The starting design was an antibody Fv set against a helical surface of the cellobiose-specific IIA component of a Halanaerobium PTS system.

Target sequence: MMELQNALIEIISISGEVKKKFLKAVKYAKNNEFEQAEEIFNEAEDQLIKAHLKQTELIKQEANGDKIEGSLMLTHAQDHLMTAILLKDMAQEFIDLYDRFESE

Starting design: VH: EVQLVESGGGLVQPGGSLRLSCAASGFTFSKHWMNWVRQAPGKGLEWVSWIRPRSDESYYADSVKGRFTISRDNAKNSLSLQMNSLRDEDTAVYYCARLSFSYDELGPDVWGQGTTVTVSS VL: DIQMTQSPSSVSASVGDRVTITCRASQGKDVVDAWYQQKPGKAPKFLIYAYPPPQSGVPSRFSGSGSGTDFTLTISSLQPEDFATYYCLQENLYLITFGGGTKVEIK

Backbone model:
């Protein structure tokens, strides 16, 4: 049996940390510190993949007939994960934009 | 249209070297992890290597570690595989593949048509 | 190190038949499980994940299911375009592993 509350807390915690790291990556790029931007972005991406894999385990449990009770915490965890994935994509765009300014 | 086009395959002697390339178009190349996957004649698929979007970290299958080097040029939308110390068992079709990483997807989603490497005396 | 055992290695079937392909993995937690289709002379294509929320754009005759280290692909009514080789895949942060493949041939 899966410890649902622990999985949801982990998804929320990781998603919060990676959002801060993605924003920090953009700040590094703004200051022309592209090596530091890349390093922290990659750390955040690794953590985000772990959170995504935890969500995948919940999907597998539901698909195998284990009912996952709906809750506000479940909704919050998925909101955190989705917004972290969006922030990853947006942070990449801002870093690329700042990199273009340095090149041009 | 998302496309991946491999090139650089050919015939090479054991111990030789070869460099494969993959030209990407139709998507933002710099946002995606990229992979090489190979298939020996009459055999199944074998993952070879992948590289992060920003080219600071890469991973290799044990069978090629130390001999192959994956790299990318995000300005040219190209992926490369430098293959050194080639062996007979490296004979395969080599595919370039994009990794999808989104809300509901994780894994290789777009593949090129492959380029053939033959290692033979 | 993920090890994958895919069975059968081949199956001879007729149009309309039900075909079931299985994979057993050494690891069944914190991984994505998927199925890929490869037709002769072509690159592999993503087909479905090994668990059954329906995916847009995939014919309904294809279904995936899985439990822990075991997962299956079922083709409920084989069509002429389904004669191909099918591969299971499992991946995590760093490792991508394919099964040995199952060739679905016309009887």
């Amino acid at each position: 049996m899966m410890e649902l509350q622990n999985a949801l807390i982990e998804i929320i915690s990781i998603s919060g940390e990676v959002k801060k790291k993605f924003l920090k990556a953009v700040k590094y790029a703004k200051n022309n510190e592209f090596e530091q931007a890349e390093e922290i972005f990659n750390e955040a991406e690794d953590q985000l993949i772990k959170a995504h894999l935890k969500q995948t385990e919940l999907i597998k449990q539901e698909a195998n007939g284990d009912k996952i009770e709906g809750s506000l915490m479940l909704t919050h965890a998925q909101d955190h994960l989705m917004t972290a994935i969006l922030l990853k994509d947006m942070a990449q765009e801002f870093i690329d934009l700042y990199d273009r300014f340095e090149s041009e | 249209e998302v496309q991946l086009v491999e090139s650089g395959g050919g015939l090479v002697q054991p111990g030789g070297s070869l460099r494969l390339s993959c030209a990407a178009s139709g998507f933002t190349f710099s946002k995606h992890w990229m992979n090489w996957v190979r298939q020996a004649p009459g055999k199944g698929l074998e993952w070879v290597s992948w590289i992060r979007p920003r080219s600071d970290e890469s991973y290799y299958a044990d069978s090629v570690k130390g001999r192959f080097t994956i790299s990318r040029d995000n300005a040219k939308n190209s992926l490369s595989l430098q293959m050194n110390s080639l062996r007979d068992e490296d004979t395969a079709v080599y595919y370039c593949a994009r990794l999808s990483f989104s809300y509901d997807e994780l894994g290789p989603d777009v593949w090129g048509q492959g380029t053939t490497v033959t290692v033979s005396s | 190190d993920i090890q994958m055992t895919q069975s059968p290695s081949s199956v001879s079937a007729s149009v309309g038949d039900r075909v079931t392909i299985t994979c057993r993995a050494s690891q069944g937690k914190d991984v994505v499980d998927a199925w890929y289709q490869q037709k002769p002379g072509k690159a592999p294509k993503f087909l479905i994940y090994a668990y059954p929320p329906p995916q847009s754009g995939v014919p309904s005759r294809f279904s995936g299911s899985g439990s822990g280290t075991d997962f299956t692909l079922t083709i409920s009514s084989l069509q002429p375009e389904d004669f191909a080789t099918y591969y299971c895949l499992q991946e995590n942060l760093y490792l991508i592993t394919f099964g040995g493949g199952t060739k679905v041939e016309i009887k």

All structures and binding outcomes here were computed, and none was measured. Numbering is sequential along each chain, not by an antibody scheme.

The heavy chain met mostly acidic residues. Its K31 formed a salt bridge with target E93, its R52 with target E45 and D46, and its R54 with target D96. Heavy-chain W33 and F101 lay against target I49, and heavy-chain Y103 against target M82 and I85. Light-chain D30 and D33 paired with target K54 and K60, while light-chain Y51 covered target T56, I59 and K60. Each variant was made from the best design so far, the incumbent, and compared with it.

## Variant 1: CDR-H2

Heavy-chain R52E ranked far worse and was dropped. The arginine had rested on target N42 and bridged to target E45 and D46. The variant could not be placed on the target with confidence, so its contacts were unknown. A glutamate facing two carboxylates would plausibly turn attraction into repulsion.

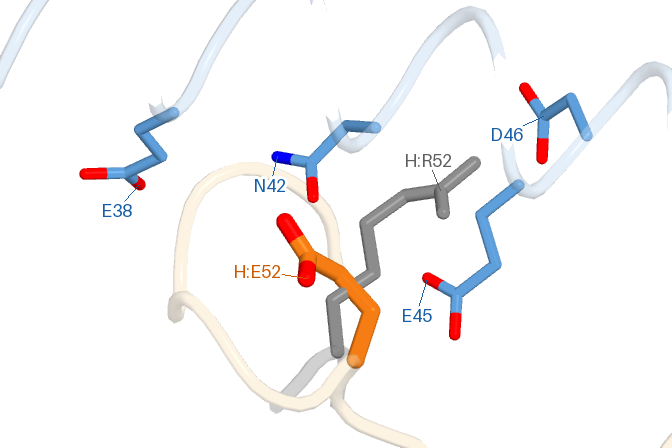
Heavy-chain R52E laid onto the earlier pose near target E38, N42, E45 and D46, with the old side chain gray, the new one orange and target residues blue. In every panel, a dashed line is a polar contact in that particular model; the text goes by what most predictions agree on, which may be fewer bonds.

## Variant 2: CDR-H2

With heavy-chain D56S, predicted affinity increased, and this variant became the incumbent. The aspartate had only grazed target E38, whereas serine sat against it and formed a hydrogen bond. In this background, a small neutral donor probably suited the neighbouring glutamate better than another acid, although heavy-chain K31 lost its packing on target Q92.

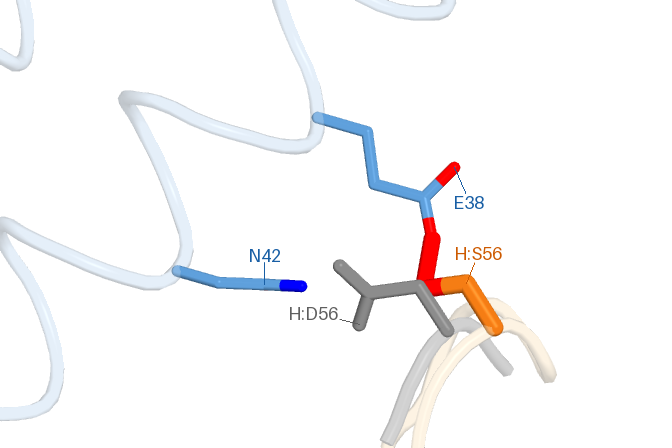
Heavy-chain D56S beside target E38 and N42.

## Variant 3: CDR-H3 and CDR-L2

Heavy-chain Y103F/light-chain P52Y had a negative predicted effect and was not kept. Phenylalanine preserved the backbone hydrogen bond to target H52 and the packing on target M82 and I85. The new light-chain tyrosine lay on target I59, where proline had touched target A63. Its neighbour, light-chain Y51, shifted from target T56 and I59 to A63. That rearrangement may have been the cost, but neither change was tested alone.

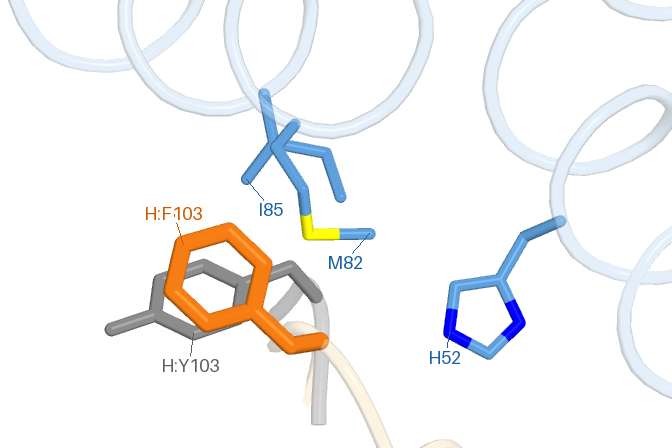
Heavy-chain Y103F with target H52, M82 and I85.

## Variant 4: CDR-H2

Heavy-chain E57D left predicted affinity about the same, so the incumbent stayed. Both acids made only glancing contact with target N42. Shortening a peripheral side chain while keeping its charge apparently mattered little.

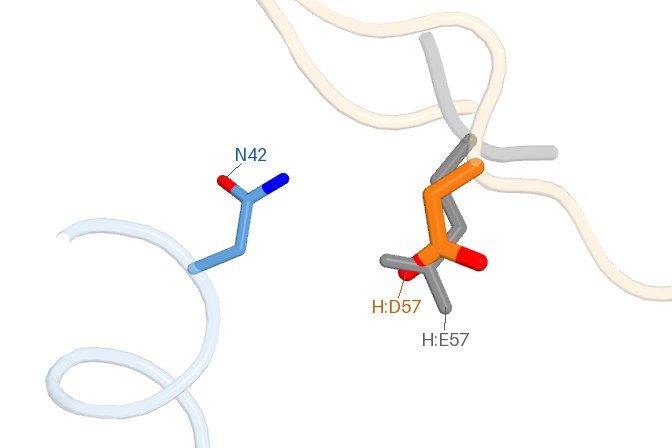
Heavy-chain E57D next to target N42.

## Variant 5: CDR-H2 and CDR-L1

Heavy-chain R54H/light-chain D30H ranked far worse and was discarded. In the incumbent, the arginine lay against target E38, while the aspartate bridged to target K54 and made a backbone hydrogen bond with target E57. No reliable pose emerged for the variant. Histidine is mostly neutral, so both sites may have lost charge complementarity, in unknown shares.

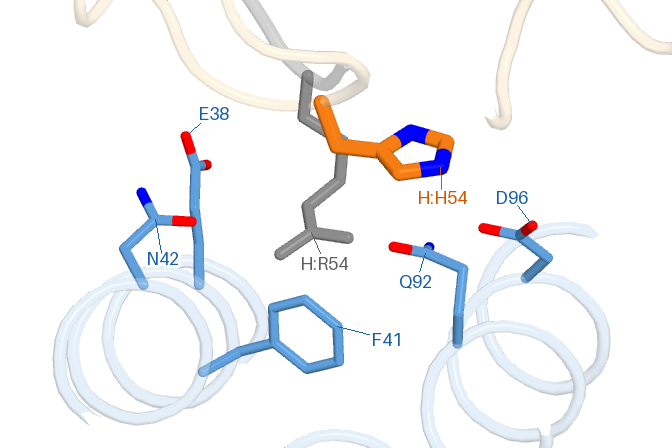
Heavy-chain R54H superimposed on the earlier pose, with target E38, F41, N42, Q92 and D96.

## Variant 6: CDR-H2

Predicted affinity decreased with heavy-chain R54I/S56T, and the incumbent stood. Isoleucine packed against target F41, Q92 and I95 in place of arginine's contact with target E38. Threonine made no lasting contact, giving up serine's hydrogen bond to that glutamate, and heavy-chain Y103 left target I85. The new packing, even with a hydrogen bond from heavy-chain S30 to target D96, seemingly did not repay these losses.

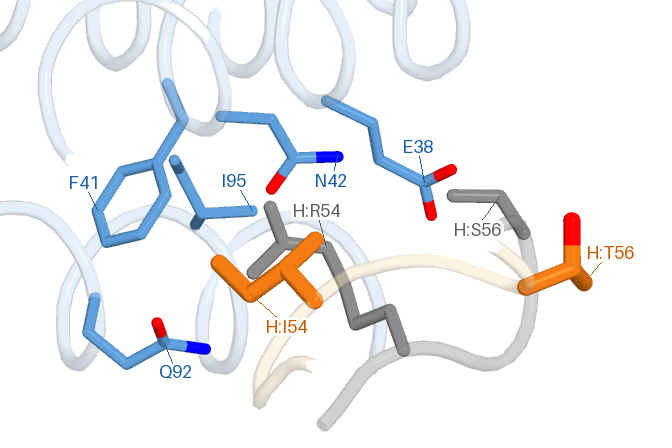
Heavy-chain R54I/S56T among target E38, F41, N42, Q92 and I95.

## Variant 7: CDR-H1 and CDR-L3

The predicted effect of heavy-chain S30R/light-chain L93I was positive, and both changes joined heavy-chain D56S in the incumbent. Serine had scarcely reached target D96, but arginine formed salt bridges with target E93 and D96. Isoleucine kept leucine's contact with target I49 and exchanged target D46 for K50. Heavy-chain F101 also gained packing on target L48 and K88, and heavy-chain R54 on target I95. The added charge pairs were a plausible explanation, though this variant could not separate the two changes.

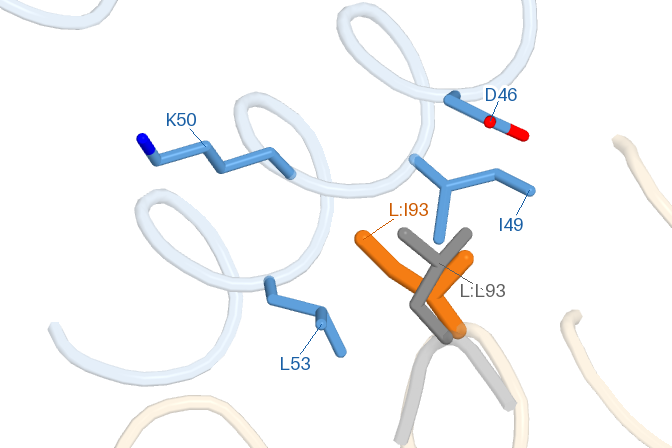
Light-chain L93I with target D46, I49, K50 and L53.

## Variant 8: CDR-H1 and CDR-L1

Heavy-chain K31A/light-chain V31D sharply decreased predicted affinity and was dropped. Lysine had packed on target Q92 and E93 and bridged to the latter, while alanine merely brushed target Q92. The new aspartate kept valine's backbone hydrogen bond to target K60 and added a salt bridge there, but it also sat close to target E57. The lost lysine, the crowding of like charges or both could have outweighed the new bridge.

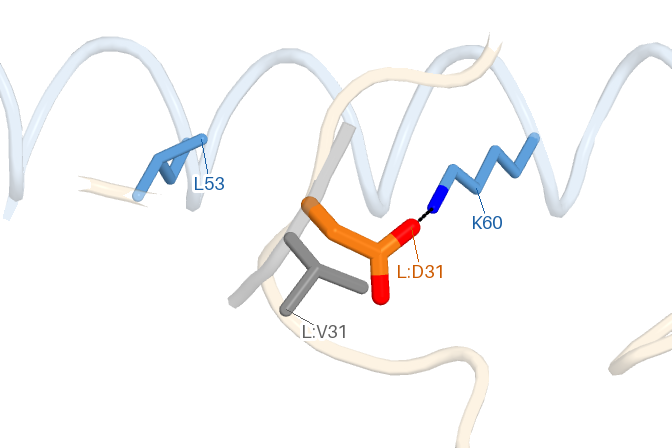
Light-chain V31D near target L53 and K60.

## Variant 9: CDR-H1 and CDR-L1

Heavy-chain R30L/light-chain D30E ranked worse, leaving the incumbent in place. Leucine could not replace arginine's bridges to target E93 and D96 and hardly touched the surface. Glutamate retained aspartate's bridge to target K54 and its backbone hydrogen bond to target E57. The contacts therefore suggested the lost arginine as the cause, without proving it. Heavy-chain F101 also came away from target L48 and K88.

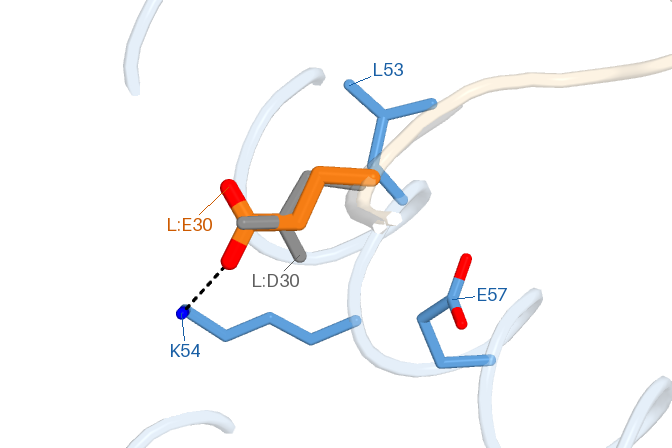
Light-chain D30E with target L53, K54 and E57.

## Variant 10: CDR-L1 and CDR-L3

Light-chain D33F/I93E had a strongly negative predicted effect and was discarded. Phenylalanine only skimmed target K60, with which aspartate had formed a salt bridge. Glutamate still lay against target K50 but lost isoleucine's contact with target I49. Putting a nonpolar ring opposite a charge and a charge beside a nonpolar residue may have mismatched both sites.

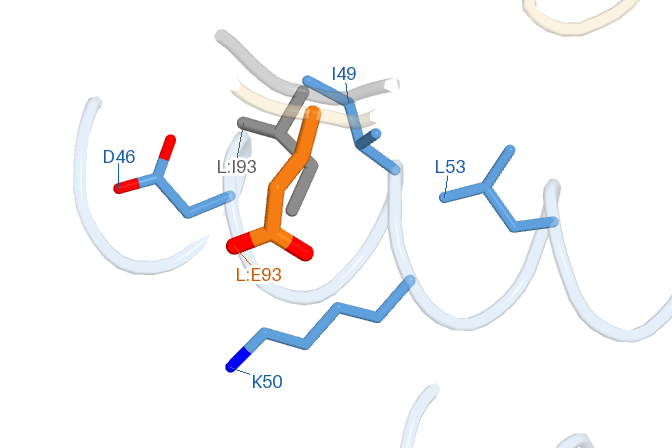
Light-chain I93E beside target D46, I49, K50 and L53.

## Variant 11: CDR-H1 and CDR-L3

With heavy-chain W33N/light-chain I93L, predicted affinity decreased greatly, and neither change was kept. Tryptophan had hydrogen-bonded to target E45 and covered both it and target I49, whereas the much smaller asparagine held no stable contact. Leucine simply resumed its original packing on target D46 and I49. The missing indole was thus the likelier cause, although it was not isolated.

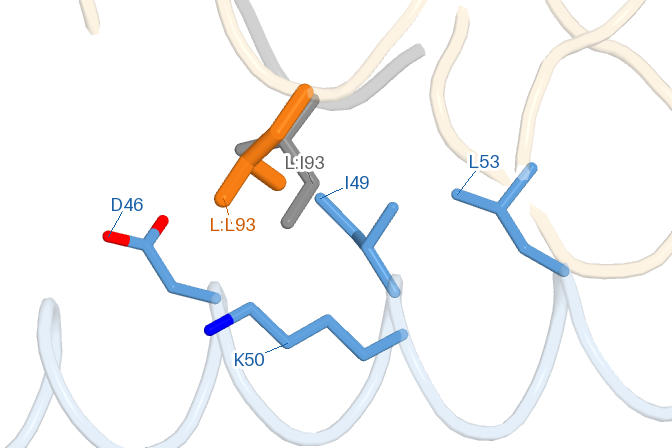
Light-chain I93L with target D46, I49, K50 and L53.

## Variant 12: CDR-H2 and CDR-L2

Heavy-chain S55K/light-chain Y51M ranked worse and was set aside. Serine had made no persistent contact, and lysine only just reached target E38, forming no salt bridge. Methionine touched target T56, I59 and K60, as tyrosine had. These local contacts did not explain the result. Elsewhere, heavy-chain R54 lost its packing on target I95 and a bridge to target D99, and heavy-chain F101 left target L48.

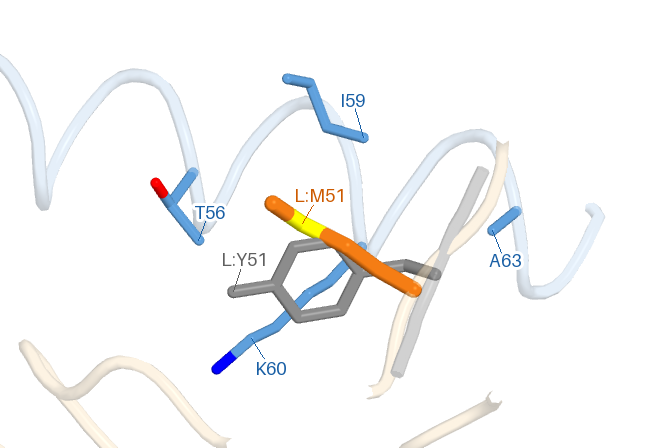
Light-chain Y51M against target T56, I59, K60 and A63.

## Variant 13: CDR-H1

The predicted effect of heavy-chain R30K was negative, so arginine stayed. Lysine bridged to target D96 but not to target E93, whereas arginine had engaged both. Heavy-chain R54 also lost its bridge to target D99. Since this change came alone, it suggested that positive charge was not the whole story, and that arginine's reach and broad guanidinium group helped.

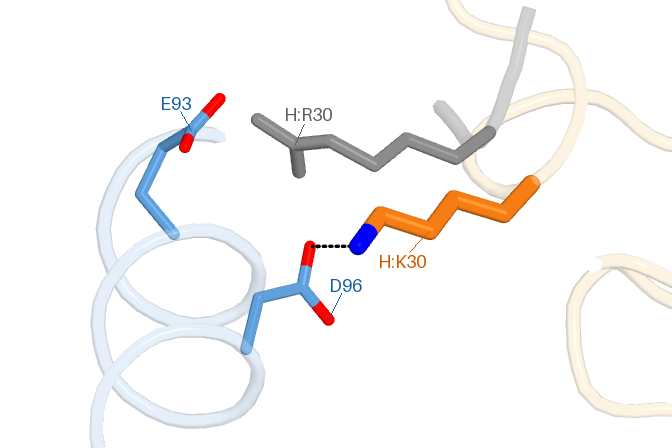
Heavy-chain R30K facing target E93 and D96.

## Variant 14: CDR-H1 and CDR-L3

Heavy-chain R30K/light-chain I93Y decreased predicted affinity and was not carried forward. Lysine again kept only the bridge to target D96, this time with a backbone hydrogen bond to target Q92. Tyrosine retained packing on target I49 and K50 and added packing and a hydrogen bond at target D46, while heavy-chain F101 lost target L48 and K88. The tyrosine's extra contacts did not rescue a change that had already ranked worse alone.

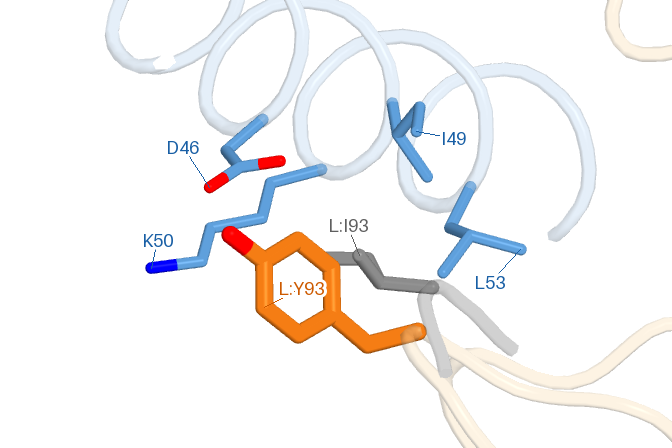
Light-chain I93Y among target D46, I49, K50 and L53.

## Variant 15: CDR-H2 and CDR-H3

Heavy-chain P53R/E105D ranked worse, and the incumbent held. Proline had only grazed target Q92, while arginine packed on target F41 and Q92 and bridged to target E45. Aspartate lost glutamate's faint contact with target H52, and heavy-chain R54 left target I95. The contacts gave no clear reason for the decline. Proline may have been supporting the shape of the loop.

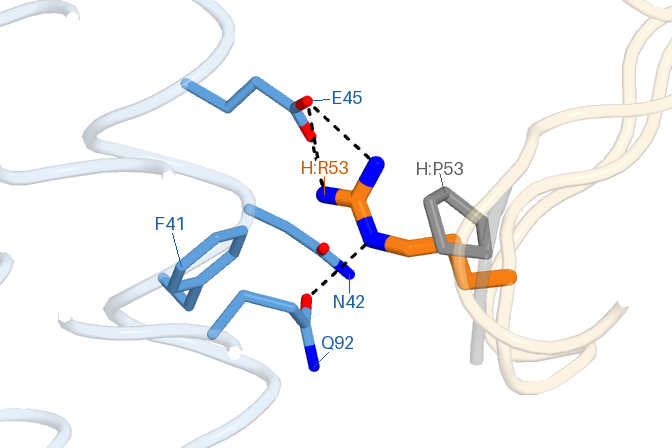
Heavy-chain P53R with target F41, N42, E45 and Q92.

## Variant 16: CDR-H1 and CDR-H2

With heavy-chain F29L/S56D, predicted affinity increased greatly, giving a new incumbent. Neither phenylalanine nor leucine held a stable target contact. Serine had been lying on target E38 and hydrogen-bonding to target N42, whereas the restored aspartate only brushed target E38.

Elsewhere, heavy-chain K31 gained a bridge to target D96, heavy-chain R52 a hydrogen bond to the backbone of target N42, and light-chain N92 packing on target L53. Heavy-chain R30, W33 and R54 lost contacts with target E93, I49 and D99, respectively. These exchanges did not obviously explain so large a gain. Because serine had earlier ranked better than aspartate, the leucine may have helped by reseating CDR-H1, but it was never tested alone.

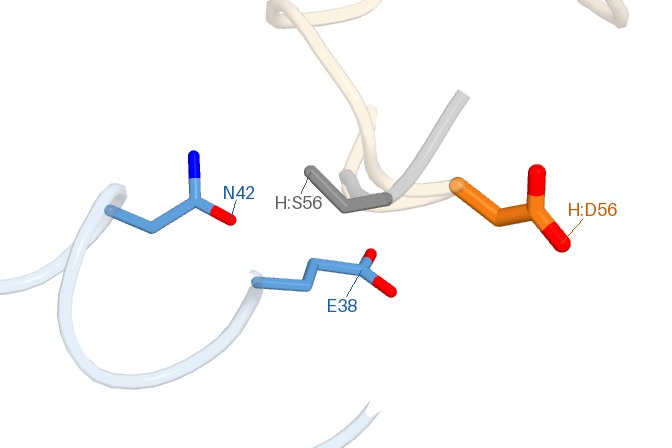
Heavy-chain S56D beside target E38 and N42.

## The resulting design and the target's preferences

Variant 16 was the best overall and ranked far better than the start, with a confidently predicted interface. It carried heavy-chain F29L/S30R and light-chain L93I, with heavy-chain position 56 back at its original aspartate.

Final design: VH: EVQLVESGGGLVQPGGSLRLSCAASGFTLRKHWMNWVRQAPGKGLEWVSWIRPRSDESYYADSVKGRFTISRDNAKNSLSLQMNSLRDEDTAVYYCARLSFSYDELGPDVWGQGTTVTVSS VL: DIQMTQSPSSVSASVGDRVTITCRASQGKDVVDAWYQQKPGKAPKFLIYAYPPPQSGVPSRFSGSGSGTDFTLTISSLQPEDFATYYCLQENIYLITFGGGTKVEIK

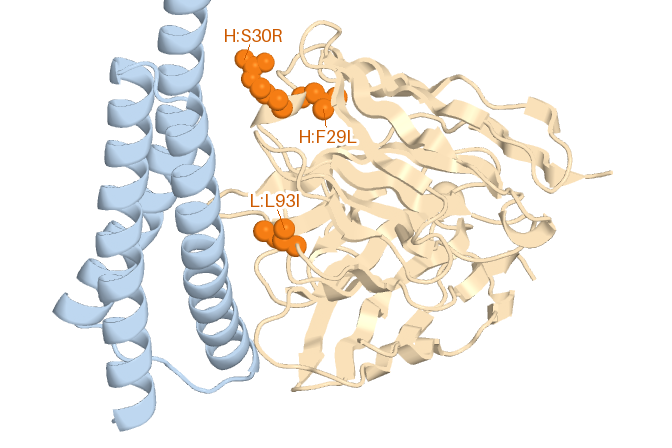
The whole final complex, with the target pale blue, the binder pale orange and the side chains that differ from the start shown as orange spheres.

The predictions favored basic side chains opposite the target's acids: heavy-chain R30, K31 and R54 around target E93 and D96, and heavy-chain R52 at target E45 and D46. Single changes supported arginine over lysine at heavy-chain position 30, and strongly over glutamate at heavy-chain position 52. Opposite target K54 and K60, the favored designs kept light-chain D30 and D33, although that evidence came from paired changes.

Large nonpolar side chains carried the modelled packing. Heavy-chain W33 lay on target E45, heavy-chain F101 and light-chain I93 met at target I49, heavy-chain Y103 covered target L81, M82 and I85, and light-chain Y51 covered target T56, I59 and K60.

The predictions disfavored an acid facing target E45 and D46, as well as variants that removed established charge partners, shrank heavy-chain W33 or replaced the CDR-H2 or CDR-L2 prolines that were tested. Extra contacts alone did not reliably help. The favored binder kept its aromatic packing intact and matched each charged patch with the opposite charge.